User: How does an antibody grip a surface where exposed hydrophobic side chains and backbone groups lie beside charges of both signs? That is the problem on the microcin J25-processing protein McjB C-terminal domain-containing protein from Actinomycetes.

Target: MNRPLDAARPRLSPRRRLPARTAVAAACLLARLSPRHLRAVLSLLRRGARPATHDQALAARRDVTATSTLCAGRYCLQRSLAVVLLCRLRGTWPAWCTGVRMPPFAAHAWVEVDGRPVGEPEDVATYHVLITVPPK

Starting Fv: VH: EVQLVESGGGLVQPGRSLRLSCTTSGFTFSKFGMSWFRQAPGKGLEWVGFIENSSYGSTAEYAAFVKGRFTISRDDSRSIAYLQMTSLKPEDTAVYYCSRQLDPKDLNEYWGQGTLVTVSS VL: DILMTQTPLSLSVTPGQPASISCKSSQSLLYWGVLNPLYWYLQKPGQSPQLLIYEASKRASGVPERFSGSGSGTDFTLKIRRVEAEDVGVYYCMQVLQTPLTFGQGTKVEIK

Computed backbone of the complex, before any changes:
Amino acid sequence: MNRPLDAARPRLSPRRRLPARTAVAAACLLARLSPRHLRAVLSLLRRGARPATHDQALAARRDVTATSTLCAGRYCLQRSLAVVLLCRLRGTWPAWCTGVRMPPFAAHAWVEVDGRPVGEPEDVATYHVLITVPPK
Amino acid sequence: EVQLVESGGGLVQPGRSLRLSCTTSGFTFSKFGMSWFRQAPGKGLEWVGFIENSSYGSTAEYAAFVKGRFTISRDDSRSIAYLQMTSLKPEDTAVYYCSRQLDPKDLNEYWGQGTLVTVSS
Amino acid sequence: DILMTQTPLSLSVTPGQPASISCKSSQSLLYWGVLNPLYWYLQKPGQSPQLLIYEASKRASGVPERFSGSGSGTDFTLKIRRVEAEDVGVYYCMQVLQTPLTFGQGTKVEIK
């Protein structure tokens, strides 16, 4: 082959792909809510879920980005929401976080386990947290 | 322990060029955006531009008065930010400051001491 | 461009008395219903500017509690509960919501 590439991961099976697509669709709807309503909805949804492990949150993140080019790209709010929703479908909850940095002004959304961002570049530590919905 | 030191200022004739340096220490330079500001003698503060960290491609933005005359760049391996000024005008006479983006860990935005640029014949 | 307007432009204060500086923006700075990206700086005589307040109301590290920021949207206020001699200098507000970043004109605070 002219350009051998490492096969990082196989495509998701239908059993993994459908829940991930469902979580992405729901996340896109939730992303339209005001911060007050979003916090309230997420606080309700986390009820009954166990705290996620880092591996569980990372696996959910990988499934979300594998099934959605939107969530693989710059749509961090939708991605972070899809990750928590998918974790919830699997019985767990990571901390959902939003934050800002400035100057220059930028906003970001991500998930954390035990205070560590999951699947994020190191510069996420330079963000000031605005809103978080942690495990109960 | 965070330090920023501007250098490269001086007296230059209109139409000439000058490169300012902002040498930094005491933090992980590559993780932060950097800004340039200026203050004409006896006047208020004015934003010149900023440059993003490398995670965002080190892209720069500028105030309108720059009109393509200034270029902001960075060298992450040496922890230095640069302001390349060309086609200098008397109205560019000012003290120039560099500044590090606010860090949530130390809750501060650090500024250098400034370097004076005088554009006069 | 977001225009920032400070009042007053000059303020003479007896030591121990309060001081208040207003900053108004030409458009709302409120981001996502929760954040006001508005900074306050002090430039003491002969020094570079130093950050006092970020996000309209949060004190930077090492800033005395006598400094407080408040306001939202277009109207912001910096208050000094009891002015001390070391508080002399020029105070600036700056919006950091969008480029170009813009400052108010400055407020010179003096002790009388």
């Amino acid at each position: 082959m002219n350009r051998p590439l490492d096969a990082a991961r196989p495509r998701l099976s239908p059993r993994r792909r459908l829940p991930a697509r469902t979580a992405v669709a729901a996340a896109c709807l939730l992303a339209r809510l005001s911060p007050r309503h979003l916090r309230a909805v997420l606080s309700l949804l986390r009820r009954g879920a166990r705290p996620a492990t880092h591996d569980q949150a990372l696996a959910a993140r990988r499934d979300v980005t594998a099934t959605s080019t939107l969530c693989a790209g710059r749509y961090c709010l939708q991605r972070s929401l899809a990750v928590v929703l998918l974790c919830r479908l699997r019985g767990t909850w990571p901390a959902w976080c939003t934050g800002v940095r400035m100057p220059p002004f930028a906003a970001h959304a991500w998930v954390e386990v035990d205070g560590r961002p999951v699947g994020e570049p190191e510069d996420v530590a330079t963000y000031h947290v605005l809103i978080t919905v942690p495990p109960k | 322990e965070v330090q920023l030191v501007e250098s490269g200022g001086g007296l230059v004739q209109p139409g000439r060029s000058l490169r300012l340096s902002c040498t930094t220490s005491g933090f992980t330079f590559s993780k932060f955006g950097m800004s340039w500001f200026r203050q004409a003698p006896g006047k208020g503060l004015e934003w010149v531009g900023f440059i993003e960290n490398s995670s965002y491609g080190s892209t720069a933005e500028y105030a309108a008065f720059v009109k393509g005359r200034f270029t902001i760049s960075r060298d992450d391996s040496r922890s230095i930010a640069y302001l390349q000024m060309t086609s200098l005008k008397p109205e560019d006479t000012a003290v120039y400051y560099c500044s590090r983006q606010l860090d949530p860990k130390d809750l501060n935005e650090y500024w250098g001491q400034g370097t004076l640029v005088t554009v006069s014949s | 461009d977001i225009l920032m307007t400070q009042t007053p432009l000059s303020l003479s204060v007896t030591p121990g008395q309060p001081a208040s500086i207003s900053c108004k923006s030409s458009q709302s700075l409120l981001y996502w219903g929760v954040l006001n990206p508005l900074y306050w700086y002090l430039q003491k005589p002969g020094q570079s500017p130093q950050l006092l307040i970020y996000e309209a109301s949060k004190r930077a590290s090492g800033v005395p509690e006598r400094f407080s920021g408040s306001g939202s949207g277009t109207d912001f206020t910096l208050k000094i509960r009891r002015v001390e001699a070391e508080d002399v200098g020029v105070y600036y507000c700056m919006q950091v919501l969008q480029t170009p970043l813009t400052f108010g004109q400055g407020t010179k605070v003096e002790i009388k």

Reply: It has to balance nonpolar packing against the cost of stripping water from polar groups. All structures and outcomes here are predictions, with no measurements behind them. Numbering is sequential along each chain; antibody residues carry VH or VL, and unprefixed residues are the target's. Each design is compared with the template, the best so far.

User: VH G57 in CDR-H2 has no steady contact, while VH Q101 in CDR-H3 rests on P103 and hydrogen-bonds to its backbone. With VH G57D+Q101E, would binding suffer?

Reply: Yes, predicted binding suffers, so the template stays. No reliable bound structure emerges. Placing an acid beside target backbone may be costly, but either mutation could be responsible.

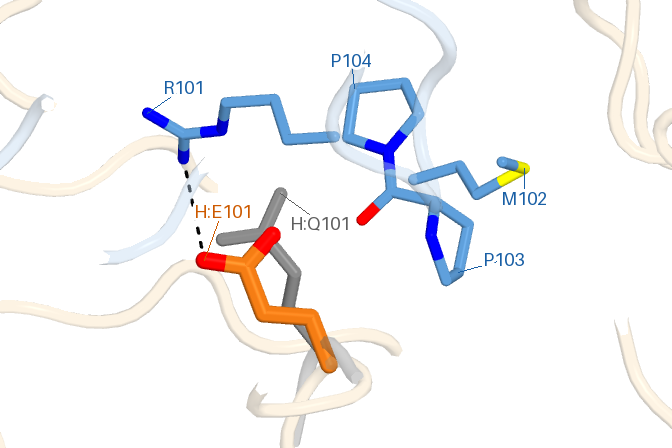
VH Q101E near R101, M102 and P103, with the old side chain gray, the new one orange and target residues blue. Dashes in these pictures mark polar contacts in a single prediction; the text follows the consensus of the predictions, so the two can differ.

User: VH N53 in CDR-H2 grazes D123. Can VH N53K out-bind the template?

Reply: No, it is predicted to fall short. Lysine might seem a natural partner for that acid, but the complex is too uncertain for contacts to explain the loss.

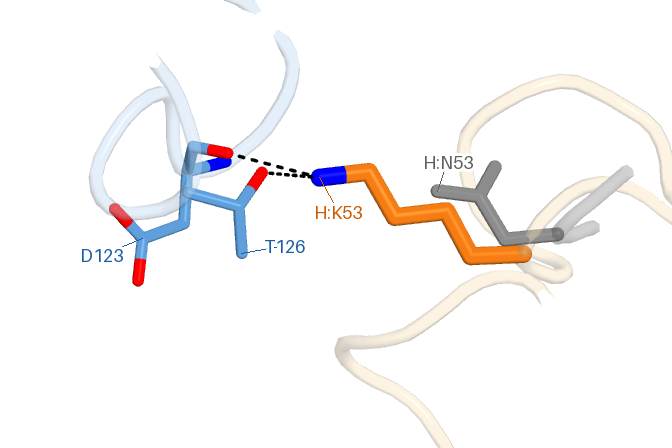
VH N53K beside D123 and T126.

User: VH K31 in CDR-H1 only brushes E122, D123 and T126. Quick check on VH K31L: gain, loss, or wash?

Reply: A predicted gain, and this becomes the template. Leucine settles against helical E122 and D123. Hydrogen bonds form from VH S55 to D123 and VH Q101 to T126, and VH Y56 reaches A106. Covering the acids' carbon atoms seems more useful here than offering an opposite charge.

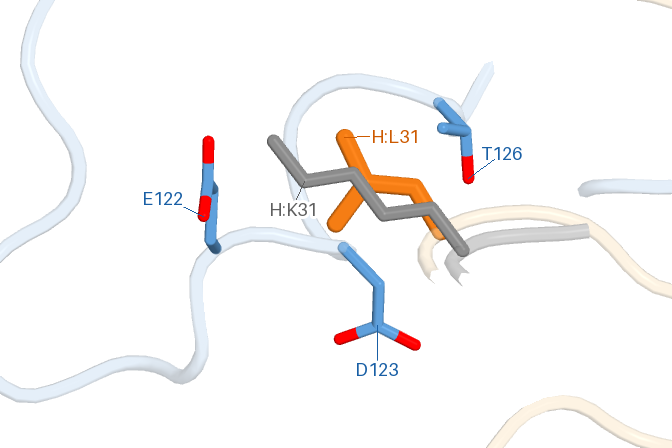
VH K31L beside E122, D123 and T126.

User: VH L31 now lies against those two acids. Is VH L31R an improvement?

Reply: No, it is a large predicted step backward. Arginine forms a salt bridge with E122, but VH Y56 loses A106 and VH Q101 loses its bond to T126. The ion pair probably cannot repay the lost packing and the cost of desolvation.

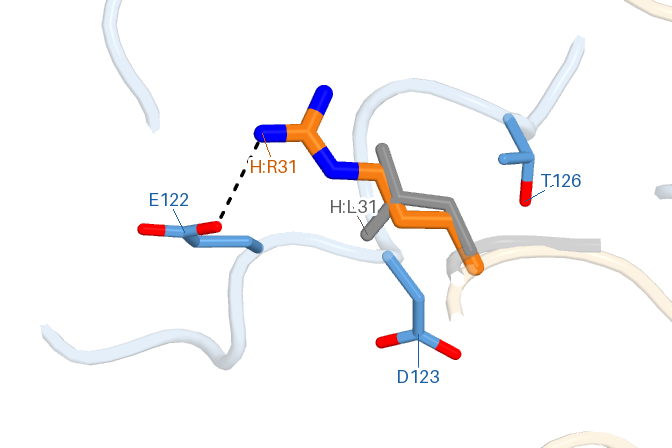
VH L31R with E122, D123 and T126.

User: VH S54 and VL G33 lack steady contacts, and VL V34 in CDR-L1 touches P35. Does VH S54E + VL G33E + VL V34L raise, lower, or preserve binding?

Reply: It raises predicted binding, and all three enter the template. VL E33 meets P35, VL L34 spans P35 and I131, and VL W32 adds L38, though VL V96 loses P103. VH E54 still has no steady partner. Fuller hydrophobic coverage is a plausible reason, but no single mutation can be credited.

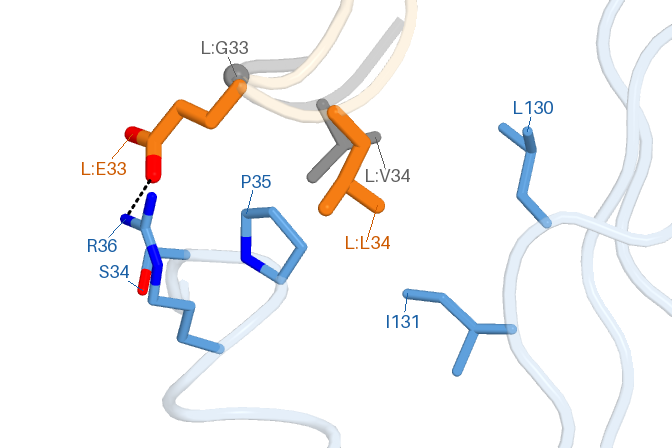
VL G33E+V34L near P35, L130 and I131.

User: Also in CDR-L1, VL Y31 contacts F105 and A107, and VL L35 contacts V100 and F105. Does VL Y31D+L35I weaken binding?

Reply: Yes, the predicted drop is large, and no dependable bound arrangement remains. Both mutations alter side chains that meet F105, so disrupted packing there is a possible cause.

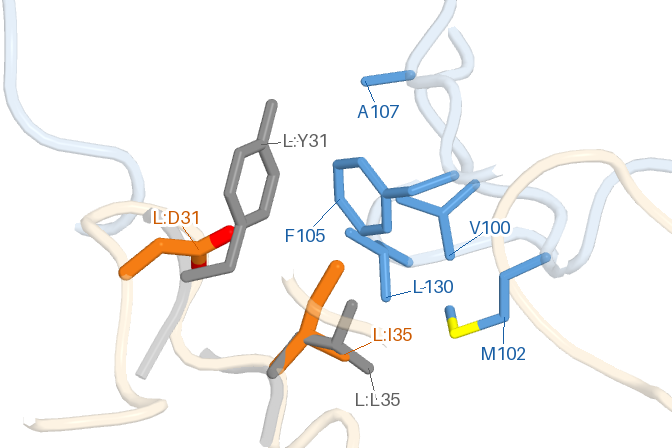
VL Y31D+L35I overlaid on the template's pose, near V100, F105 and A107.

User: With VL L35I alone, changing only the leucine on V100 and F105, would binding suffer?

Reply: No, it is expected to hold steady, and the template keeps leucine. Isoleucine contacts L130 instead, apparently an even hydrophobic trade. That points to VL Y31D, an acid replacing a ring, as the likely main cause of the previous loss.

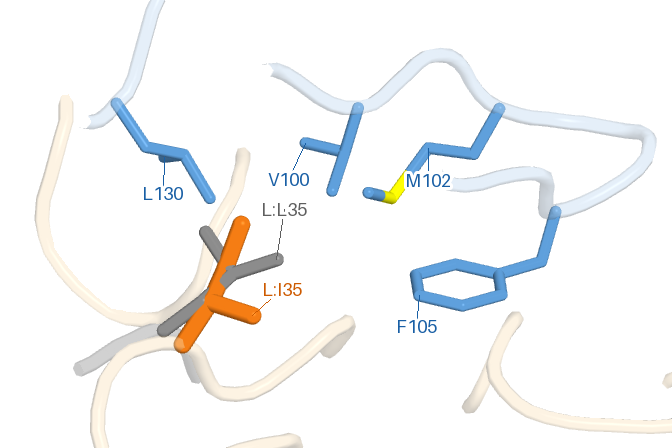
VL L35I among V100, F105 and L130.

User: VH E52 in CDR-H2 forms a salt bridge with R101 and leans on P104; VH E109 in CDR-H3 skims P103. Can VH E52D+E109Q out-bind the template?

Reply: Yes, in the prediction it can, and it becomes the template. Both positions keep their contacts, while VH Q101 gains a hydrogen bond to R101 and VL V96 regains P103. The shorter acid or the removed charge may seat this target loop better; their effects are not separated.

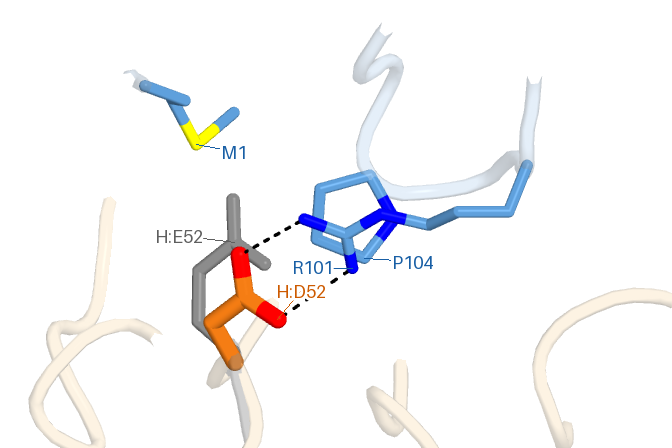
VH E52D beside R101 and P104.

User: VH L31 covers E122 and D123. In CDR-H3, VH L102 shares a backbone hydrogen bond with M102, and VH P104 lies on T126, Y127 and H128. VH L31V+L102V+P104G: gain, loss, or wash?

Reply: A predicted wash, so the template stands. VH V31 adds T126, VH V102 keeps the backbone bond, and VH G104 makes its own with T126. VL E55 bonds to H128 in place of VL K58, and VH Q101 loses its bond to R101. The new contacts may offset the missing proline ring.

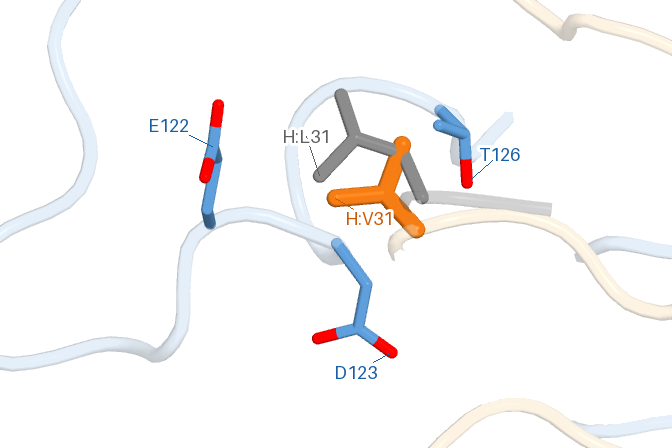
VH L31V near E122, D123 and T126.

User: VL Y31 spans F105 and A107. Is VL Y31H an improvement?

Reply: No, it is a predicted step backward. Histidine retains only F105, and CDR-H2 loses contacts with P104, A106 and D123, despite some added VL packing around M102. As with aspartate, a smaller polar side chain seems a poor match for this nonpolar patch.

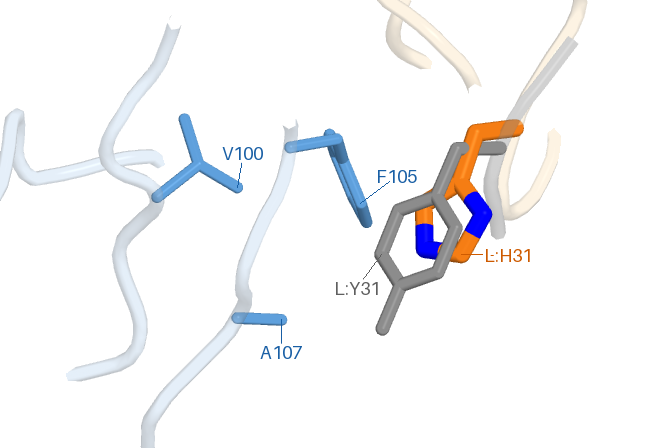
VL Y31H with V100, F105 and A107.

User: In CDR-L3, VL V96 touches M102 and P103, and VL L97 touches F105. Does VL V96R+L97T raise, lower, or preserve binding?

Reply: It lowers predicted binding sharply. Arginine keeps only M102, threonine hardly reaches F105, and VH L102 loses its backbone bond. A new salt bridge from VL E33 to R36 does not rescue the design. Together, the mutations probably bring too much polarity to a hydrophobic loop.

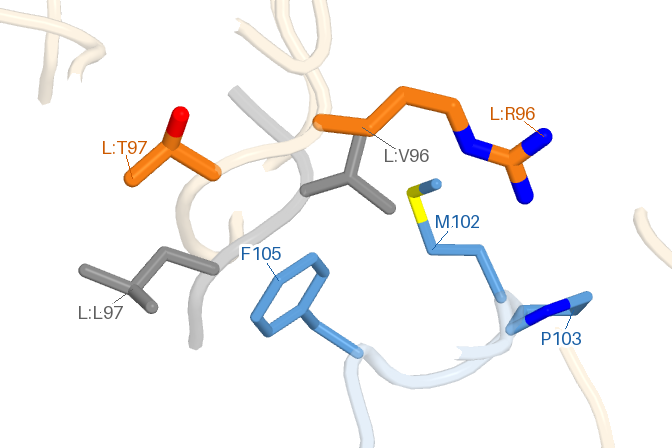
VL V96R+L97T beside M102, P103 and F105.

User: Back at VH L31, which rests on E122 and D123, does VH L31F weaken binding?

Reply: Yes, it is predicted to. The ring adds T126, but VH Q101 loses its bond there, and packing is lost between VH N53 and D123 and between VH D52 and P104. Phenylalanine may crowd its neighbors where leucine fits.

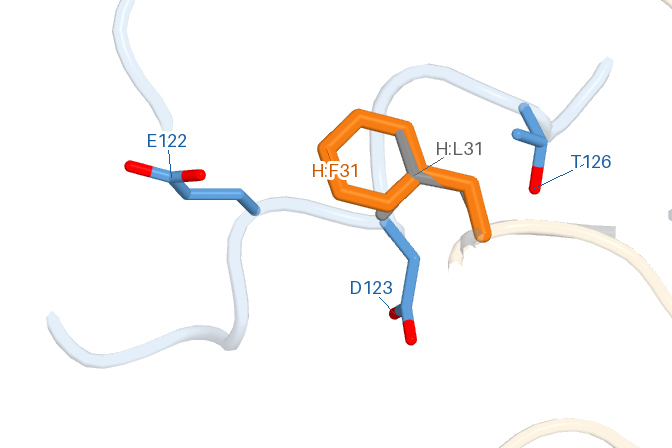
VH L31F against E122, D123 and T126.

User: VH F32 in CDR-H1 sits on T126, and VL L34 on P35 and I131. With VH F32W + VL L34R, would binding suffer?

Reply: Yes, modelled binding suffers. Both positions keep their partners, but the arginine lies near positively charged R39. Elsewhere, VL gains contacts with P103 and F105 while VH loses some with P103, P104 and A106. Repulsion, the larger ring, or both could be responsible.

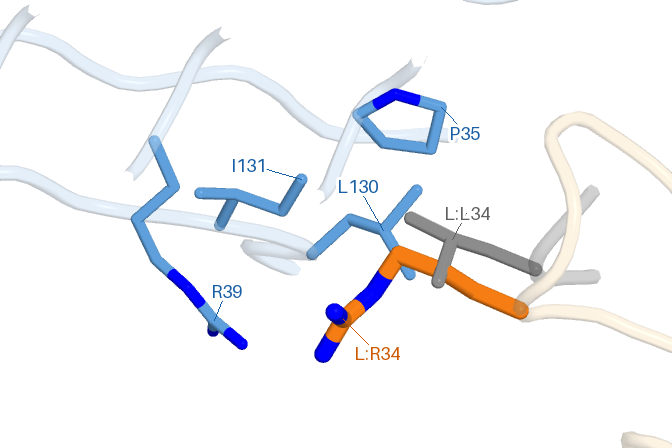
VL L34R near P35, R39 and I131.

User: VH Q101 hydrogen-bonds to R101 and T126 and nestles against R101, M102 and P103; VL L34 covers P35 and I131. Can VH Q101E + VL L34E out-bind the template?

Reply: No, it is predicted to fall far short. VH E101 pairs with R101 and VL E34 with R39, but the glutamine's network disappears, and VL E34 trades I131 for L130. The salt bridges probably fail to cover the cost of burying the acids. Both designs containing VH Q101E fare worse, though neither isolates it.

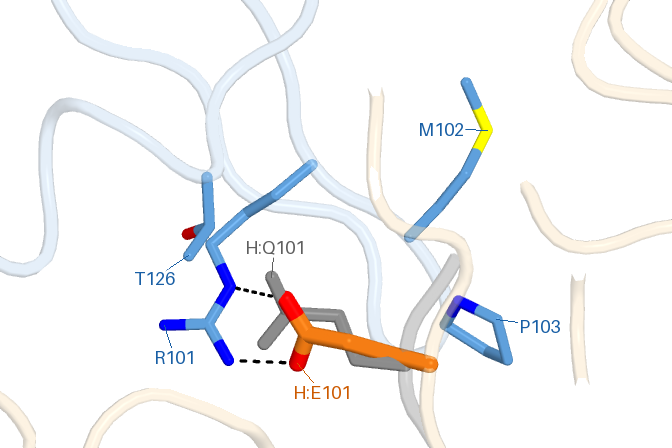
VH Q101E among R101, M102, P103 and T126.

User: VH F32 meets T126, and VL V96 meets M102 and P103. VH F32H + VL V96I: gain, loss, or wash?

Reply: A computed wash, leaving the template unchanged. Both replacements keep those partners, although VH Q101 loses its bond to R101, and it and VL L101 slip off P103. Retaining a ring and a branched hydrophobe apparently preserves enough of the fit.

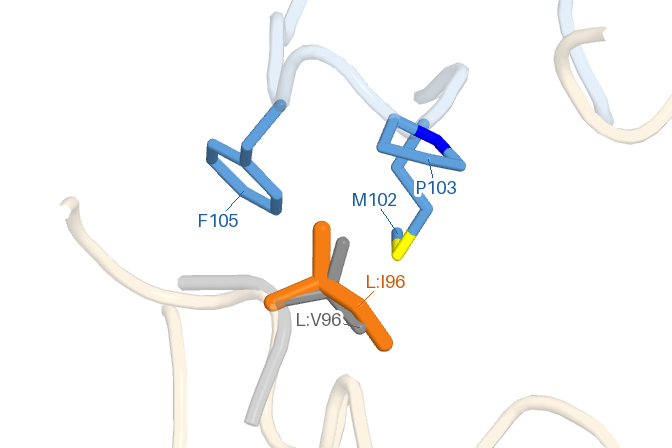
VL V96I next to M102, P103 and F105.

User: Which design is best overall?

Reply: The one carrying VH K31L+E52D+S54E+E109Q and VL G33E+V34L. It is predicted to bind far better than the start, and its interface is modelled with confidence.

Final Fv: VH: EVQLVESGGGLVQPGRSLRLSCTTSGFTFSLFGMSWFRQAPGKGLEWVGFIDNESYGSTAEYAAFVKGRFTISRDDSRSIAYLQMTSLKPEDTAVYYCSRQLDPKDLNQYWGQGTLVTVSS VL: DILMTQTPLSLSVTPGQPASISCKSSQSLLYWELLNPLYWYLQKPGQSPQLLIYEASKRASGVPERFSGSGSGTDFTLKIRRVEAEDVGVYYCMQVLQTPLTFGQGTKVEIK

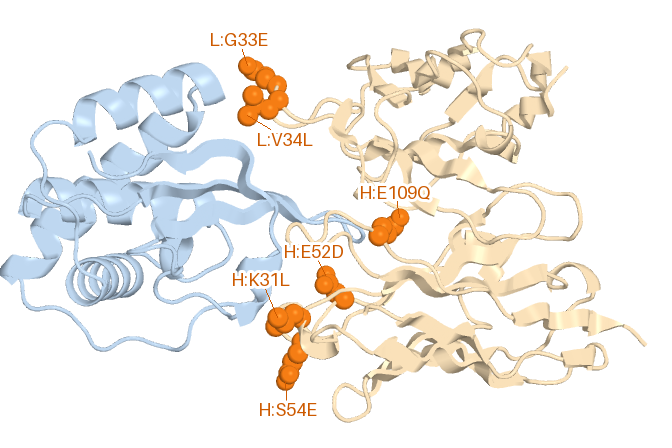
The final complex, with the target pale blue, the antibody pale orange and mutated side chains as orange spheres.

User: What does this target want from a binder?

Reply: The predictions favor nonpolar coverage of the stretch from V100 to A107: aromatic rings at VL Y31 and VH F50, and aliphatic side chains at VL 35, 96, 97 and 101. VL W32 and VL L34 extend that coverage to P35 and I131. Against E122 and D123, they favor a modest aliphatic residue at VH 31, such as leucine, over lysine, arginine or phenylalanine.

The favored polar contacts are specific: an acid at VH 52 for R101, a neutral glutamine at VH 101 linking R101 and T126, and hydrogen bonds from VH L102 and VL Y39 to the M102 backbone. The predictions argue against smaller polar residues at VL 31 and, less directly, against charges at VL 34, VL 96 or VH 101. A nearby opposite charge is not reason enough to give up a well-packed neutral side chain.